# Nanobody mutations at an Electrophorus galectin surface

A sugar-binding protein offers a binder a largely polar surface, where each hydrogen bond must compete with water and nonpolar footholds are scattered. The target here is a galectin from Electrophorus, possibly a single domain, and the binder is a nanobody. Structures and changes in binding all come from computer prediction, with nothing measured at the bench.

Target sequence: MNGVVVQNMSFKAGQTLTVKGVPSIDSTNFAINVGNSSEDLALHINPRFDAHGDQQAVVCNSFQGGNWCQEHREGGFPFKQGEDFKIQITFNSEEFRIILPDGSEIHFPNRTGGKKYKYMHFEGEARIYSIEIK

Starting nanobody: DVQLQESGGGLVQAGGSLRLSCAASGSTFGFYPMGWWRQAPGKEREFVARIFFGGKTTLADSVKGRFTISIDSAENTLALQMNRLKPEDTAVYYCFAQAGRNYWGQGTQVTVSS

The predicted pose of the binder on its target:
């Protein structure tokens, strides 16, 4: 699955979004995007194997006012090309809590303060095969 | 990483047309905003046009009705069709891409003679 977009599917504060996928064997990076539209992203989670000047880093950001905002880097890199991953995301008005495959967490500010986001898209060299909100 | 290469610039008479192209390297073409900025001699770089993932476009007021921005998915290229060119459109035109971070091309010169 290449370039999946999800619209009009509500992701509300307190719910958990679970994303499962597999990076390609030669993946350089992939990203999970959550927000209000392709122009307004509250959360961009970008595991970078080797991309954008980073090696083996998870970079988070938001996309507001037509541009990227302050990058957030935290923790390790529990991803391997060709191996399945599971990422879980929940949020409140102040922050997103992102649970990585090894159980470690990233805390990223909810800069817009939204309580509901209706837009998601997935990009980069990973096949996303499961998207679940509970 | 994204590599951007512009082409299609040149010299054209006022009232004429040019089509700029920007070839983008990378496997995720079309999943990030792309567009054009320009810089005239002695002036700051200014926004021209942008196309967002999903096809929505935004153009600067000074070029609305004259310029069209588009994506050719088969060729992985961004295009800027420039019609009814004016001497004020003379500038170096830069392709840009907002793929996880901002990327810029090297620029292509457009010169509009009166």
């Amino acid at each position: 699955m290449n370039g999946v977009v999800v619209q009009n599917m509500s992701f509300k504060a307190g719910q958990t979004l679970t994303v499962k996928g597999v990076p390609s064997i030669d993946s350089t990076n992939f990203a999970i995007n959550v927000g209000n539209s392709s122009e307004d992203l509250a959360l961009h989670i970008n595991p970078r194997f080797d991309a954008h000047g980073d090696q083996q880093a998870v970079v988070c950001n938001s996309f507001q006012g037509g541009n990227w905002c302050q990058e957030h880097r935290e923790g390790g890199f529990p991803f391997k090309q060709g191996e399945d991953f599971k990422i879980q995301i929940t949020f409140n008005s102040e922050e997103f809590r992102i649970i990585l495959p090894d159980g470690s967490e990233i805390h990223f500010p909810n800069r817009t303060g939204g309580k509901k986001y209706k837009y998601m898209h997935f990009e980069g060299e990973a096949r996303i095969y499961s998207i679940e909100i509970k | 990483d994204v590599q951007l290469q512009e082409s299609g610039g040149g010299l054209v008479q006022a009232g004429g047309s040019l089509r700029l192209s920007c070839a983008a390297s990378g496997s995720t073409f079309g999943f990030y905003p792309m567009g054009w900025w320009r810089q005239a001699p002695g002036k700051e770089r200014e926004f021209v046009a942008r196309i967002f993932f999903g096809g929505k476009t935004t153009l600067a007021d000074s070029v609305k009705g004259r310029f069209t921005i588009s994506i050719d998915s088969a060729e992985n290229t961004l295009a800027l069709q420039m019609n009814r060119l004016k001497p004020e459109d003379t500038a170096v035109y830069y392709c840009f891409a907002q793929a996880g971070r901002n990327y810029w091309g090297q620029g292509t010169q457009v010169t509009v003679s009166s």

Residues are numbered sequentially along each chain, not by an antibody scheme. Mutations are always in the nanobody, and each mutant is made from and compared with the template, the best design so far.

1. Phe52→Asn and Phe53→Gln alter CDR2, where Phe52 rests against target Glu39, and Phe53 touches target Val5, Ser38 and His121 while its backbone hydrogen-bonds to Ser38. Predicted binding is much weaker, and no reliable pose emerges. Two small amides probably cannot replace the rings' nonpolar surface, though their separate effects are unknown.

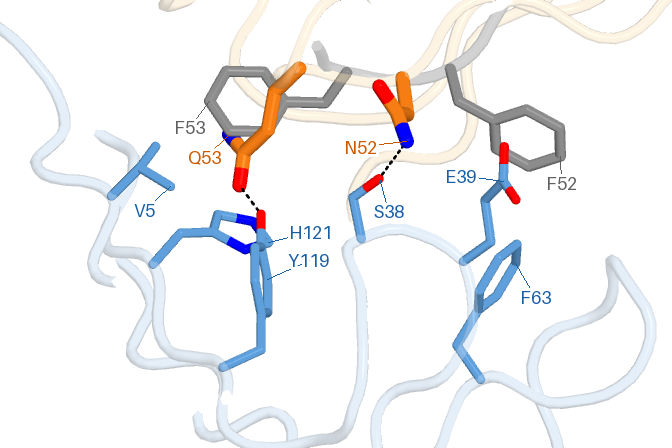
Phe52→Asn and Phe53→Gln near target Val5, Ser38, Glu39 and His121, with old side chains gray, new ones orange and target residues blue. In every panel, a dashed line is a polar contact in that particular model; the description keeps to bonds found in a majority of the models.

2. Tyr103→Val replaces a CDR3 residue that both lies against target His52 and hydrogen-bonds to it. This alone makes predicted binding far weaker, leaving the complex uncertain. Valine has neither ring nor hydroxyl, so it likely loses both interactions.

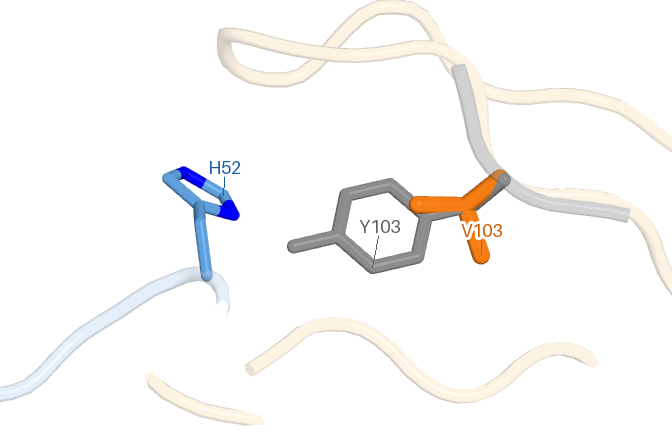
Tyr103→Val beside target His52.

3. Gln98→Glu and Ala99→Thr fall in CDR3. Gln98 touches target Phe63 and hydrogen-bonds to target Gly66, Asn67 and Trp68, while the Ala99 backbone bonds to target His52. The mutant has much weaker predicted binding and no dependable pose. Glutamate cannot donate a hydrogen bond to the Gly66 backbone as glutamine can, but threonine may share the blame.

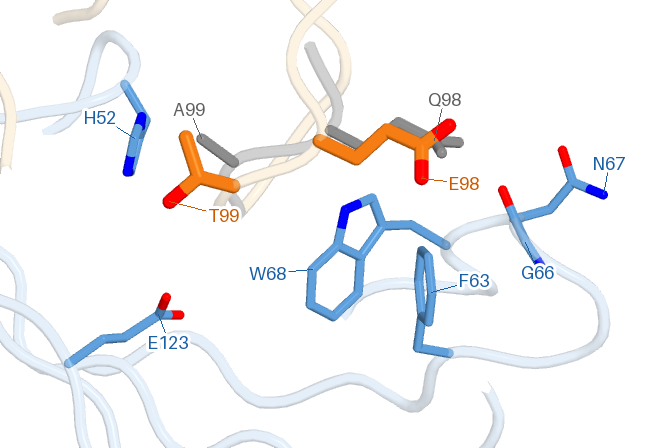
Gln98→Glu and Ala99→Thr with target His52, Phe63, Gly66, Asn67 and Trp68.

4. Arg50→Ser shortens a CDR2 residue that lies on target Gly66 and hydrogen-bonds to its backbone. Predicted binding weakens. Ser50 bonds to target Glu39 instead, the pose shifts, and nanobody Pro33 leaves target Phe63. Arginine's reach seems to help hold the nanobody in position.

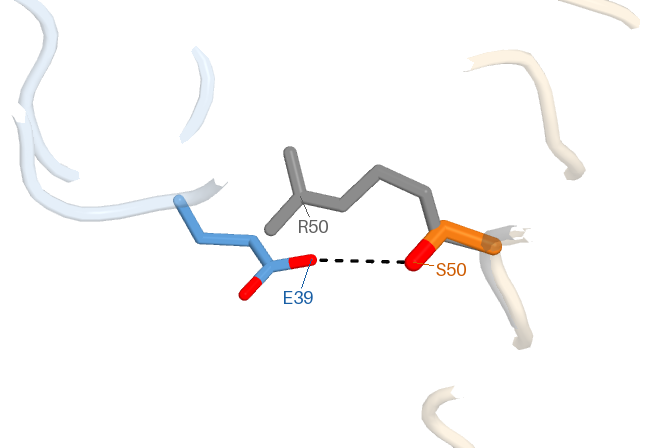
Arg50→Ser near target Glu39, with the old binder laid onto the new pose.

5. Ala99→Trp enlarges a CDR3 residue whose contact is a backbone hydrogen bond to target His52. Predicted binding is essentially unchanged, and the template stays. Trp99 keeps that bond and touches target Asn29, Ala31, His52, Glu123 and Gly124, but nanobody Gln98 loses its bonds to target Asn67 and Trp68. Gains and losses may cancel.

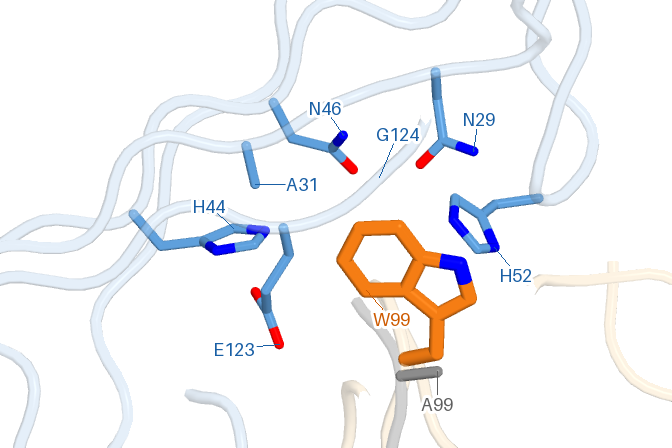
Ala99→Trp among target Asn29, Ala31, His52, Glu123 and Gly124.

6. Pro33→Trp in CDR1 and Gln98→Ser in CDR3 change two residues touching target Phe63, with Gln98 also bonding to the target's Gly66–Trp68 loop. Binding is predicted to be far weaker, without a trustworthy pose. Tryptophan may crowd Phe63, serine may fall short of the loop, or both.

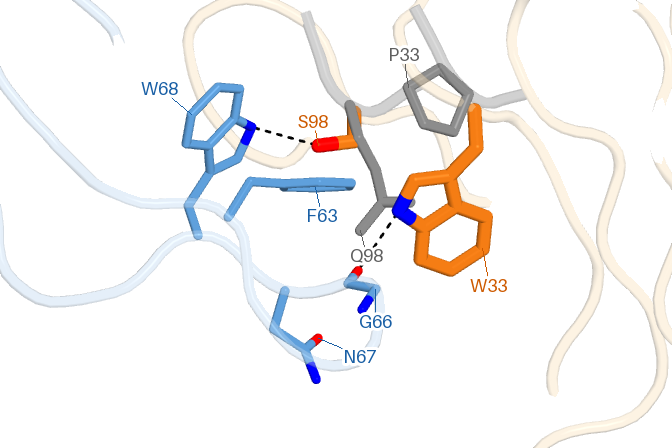
Pro33→Trp and Gln98→Ser by target Phe63, Gly66, Asn67 and Trp68.

7. Phe53→Ile swaps the CDR2 ring touching target Val5, Ser38 and His121 for a branched aliphatic group. Predicted binding is stronger, and this mutant becomes the template. Ile53 keeps the Ser38 and His121 contacts and the backbone bond but misses Val5, while nanobody Gln98 and Asn102 lose their bonds to target Asn67. These contacts do not explain the gain, although a compact hydrophobe may fit more easily.

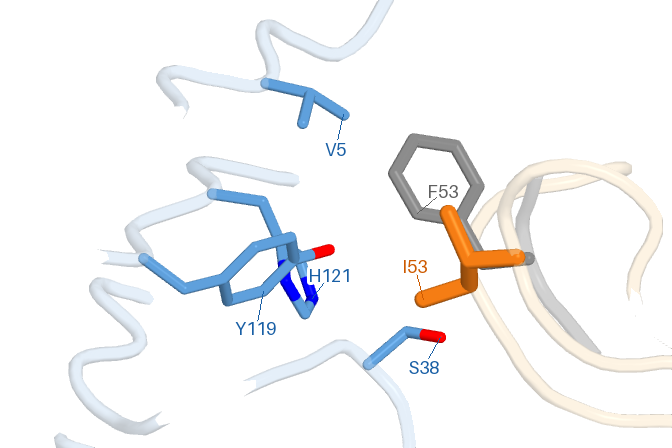
Phe53→Ile near target Val5, Ser38 and His121.

8. Phe52→Ser and Lys56→Pro replace two CDR2 residues lying against target Glu39, with Lys56 also forming a salt bridge to it. The result is much weaker predicted binding and no well-defined complex. Losing the ring, losing the charge or straining the backbone with proline could each contribute.

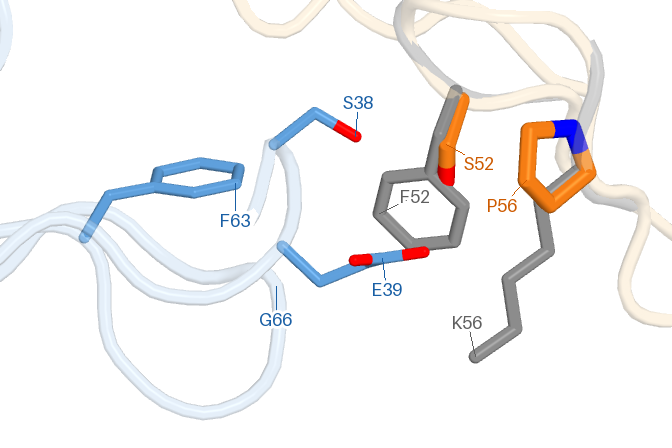
Phe52→Ser and Lys56→Pro near target Ser38 and Glu39, with the mutant laid onto the earlier pose.

9. Arg50→Asn removes the CDR2 arginine bonded to target Gly66, and Gly100→Ser adds a side chain where the CDR3 backbone bonds to target Arg48. Together they give weaker predicted binding. Ser100 keeps that bond and adds others to target His44 and Asn46. Asn50 turns to target Glu39, the pose shifts, and nanobody Pro33 again leaves target Phe63. The resemblance to mutant 4 suggests that losing arginine is at least part of the cause.

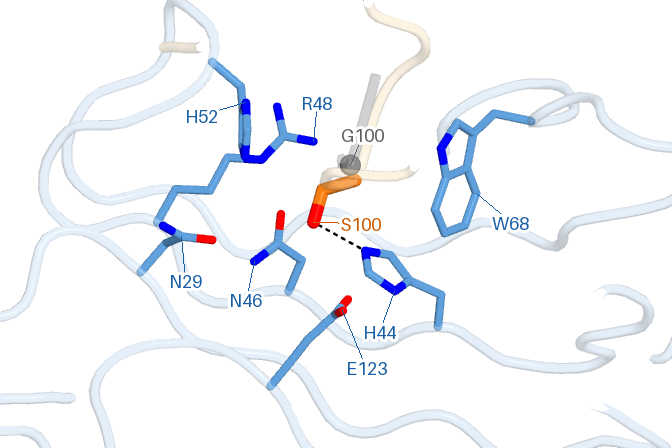
Gly100→Ser among target His44, Asn46, Arg48 and His52.

10. Ser27→Gly trims a CDR1 residue that now only grazes target Asn29 and His52, while Phe52→Tyr adds a hydroxyl to the CDR2 ring on target Glu39. Predicted binding strengthens, and both mutations enter the template. Gly27 makes no lasting contact, Tyr52 stays on Glu39, and nanobody Thr28 gains a hydrogen bond to the target Gly124 backbone. Glycine may let CDR1 settle, and tyrosine may suit the polar surroundings, but neither is tested alone.

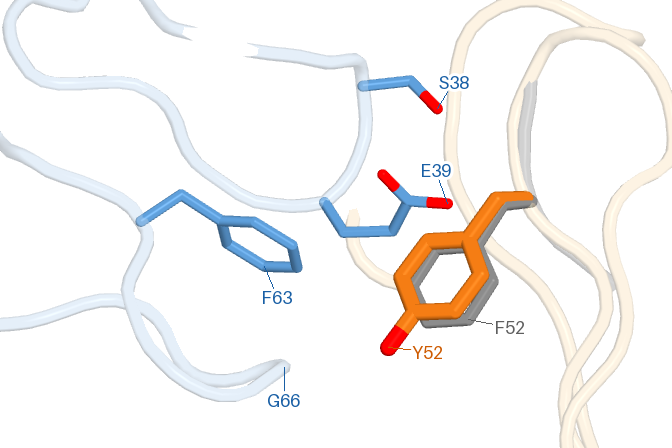
Phe52→Tyr near target Ser38 and Glu39.

11. Gly100→Pro stiffens CDR3 where its backbone bonds to target Arg48. The prediction is for weaker binding. Pro100 touches target His44, His52 and Trp68 and makes a backbone bond to Trp68, but the Arg48 bond disappears, as does that between nanobody Thr28 and target Gly124. The added contact apparently fails to pay for a changed backbone arrangement.

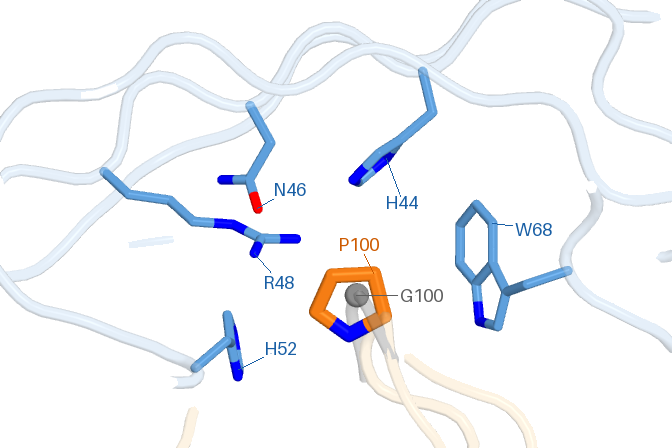
Gly100→Pro among target His44, Arg48, His52 and Trp68.

12. Tyr52→His changes the CDR2 ring on target Glu39, and Tyr103→Arg changes the CDR3 ring bonded to target His52. Predicted binding becomes far weaker, with no credible pose. Given mutant 2, losing Tyr103 could suffice, so this says little about histidine at nanobody position 52.

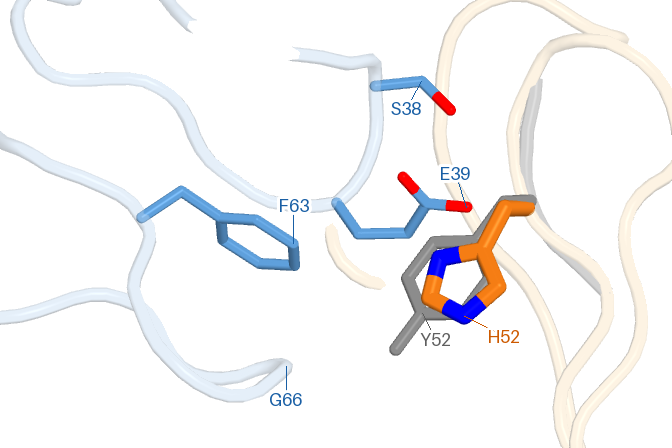
Tyr52→His near target Ser38 and Glu39, with the mutant laid onto the earlier pose.

13. Ile53→Ser and Tyr103→Thr replace the CDR2 contact with target Ser38 and His121 and the CDR3 contact with target His52. Much weaker binding is predicted, and the placement is unreliable. Threonine's hydroxyl probably cannot reach as far as tyrosine's, and serine gives up nonpolar surface, but the effects cannot be separated.

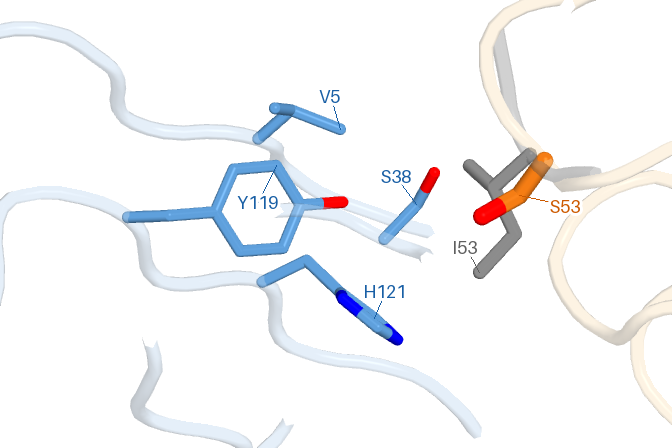
Ile53→Ser near target Val5, Ser38 and His121.

14. Gly54→Leu adds a side chain at a CDR2 position with no persistent target contact. Predicted binding is stronger, making this the new template. Leu54 lies against target Val5 and Gln7, although nanobody Ile53 loses its backbone bond to target Ser38. Covering this exposed patch of strand, including the valine that Phe53 once touched, plausibly outweighs the lost bond.

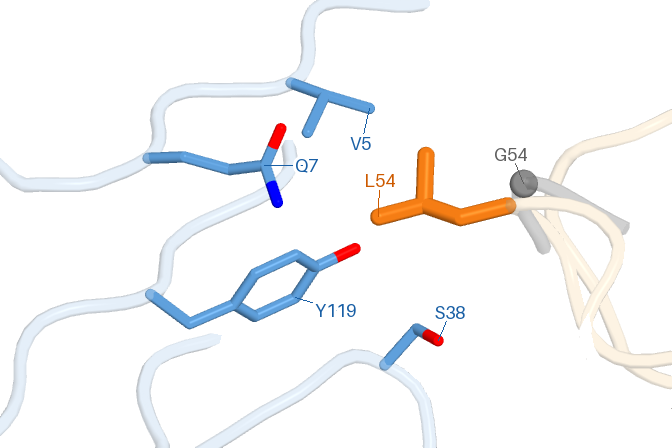
Gly54→Leu by target Val5, Gln7 and Ser38.

15. Phe31→Asn replaces the CDR1 ring spanning target Gly3, Val4, Val5 and Glu123, and Ala99→Phe enlarges the CDR3 residue whose backbone bonds to target His52. Predicted binding comes out weaker. Asn31 touches only target Asn2, bonding to its backbone, while Phe99 keeps its bond and leans on His52. Nanobody Thr28 loses its bond to target Gly124. Since position 99 tolerated tryptophan, losing Phe31 is the likelier cause, though it is not isolated.

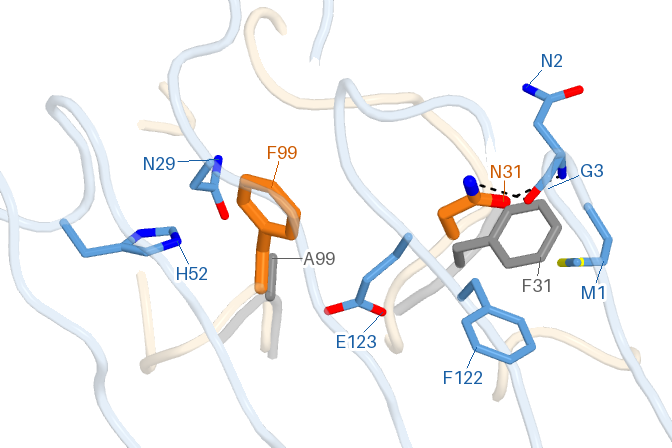
Phe31→Asn and Ala99→Phe near target Asn2, Gly3, His52 and Glu123.

16. Gly100→Lys puts a long, charged side chain where the CDR3 backbone bonds to target Arg48. Predicted binding is far weaker, and no convincing pose remains. Lysine may be crowded here and repelled by Arg48. With the serine and proline mutants, this suggests the position is best left without a side chain.

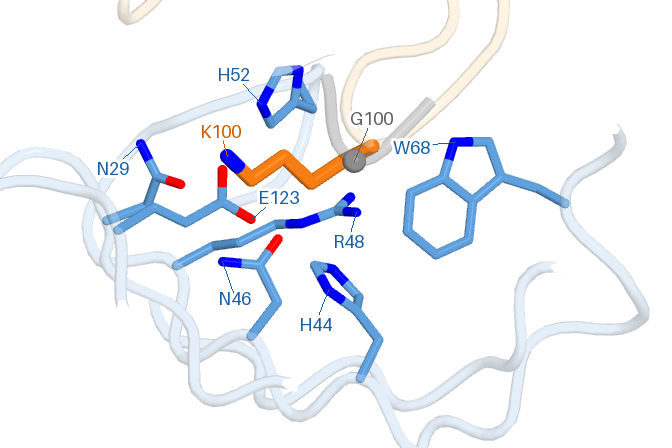
Gly100→Lys among target His44, Asn46, Arg48, His52 and Trp68.

The best design is mutant 14, carrying Ser27→Gly, Phe52→Tyr, Phe53→Ile and Gly54→Leu. Its interface is modelled with confidence, and its predicted binding is much stronger than the starting nanobody's.

Best design: DVQLQESGGGLVQAGGSLRLSCAASGGTFGFYPMGWWRQAPGKEREFVARIYILGKTTLADSVKGRFTISIDSAENTLALQMNRLKPEDTAVYYCFAQAGRNYWGQGTQVTVSS

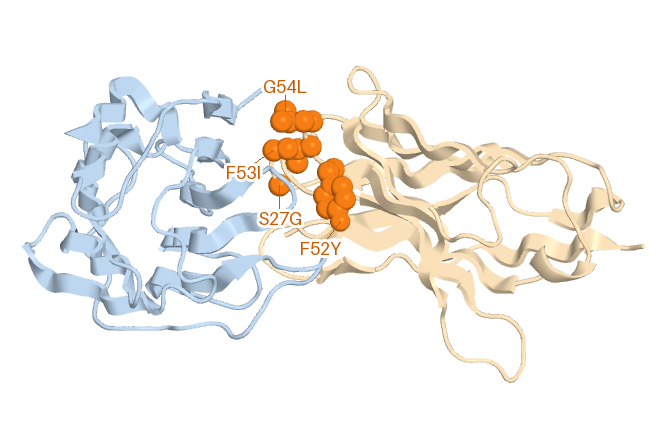
The whole final complex, with the target pale blue, the nanobody pale orange and side chains that differ from the start as orange spheres.

The predictions favor a nanobody that covers the target's strands with nonpolar side chains: Ile53 on target Ser38 and His121, Leu54 on target Val5 and Gln7, and probably Phe31 on target Gly3–Val5. They also favor Tyr103 against target His52, the long Arg50 reaching target Gly66, and Gly100 bonding through its backbone to target Arg48.

Paired mutations give less certain support for an aromatic ring at nanobody position 52 beside target Glu39, and for keeping Pro33, Lys56 and Gln98. Position 99 accepts bulk without predicted benefit. The changes to avoid are shortening Arg50, replacing Tyr103, adding a side chain at position 100 and, probably, trading the nonpolar contacts of CDR1 and CDR2 for small polar groups.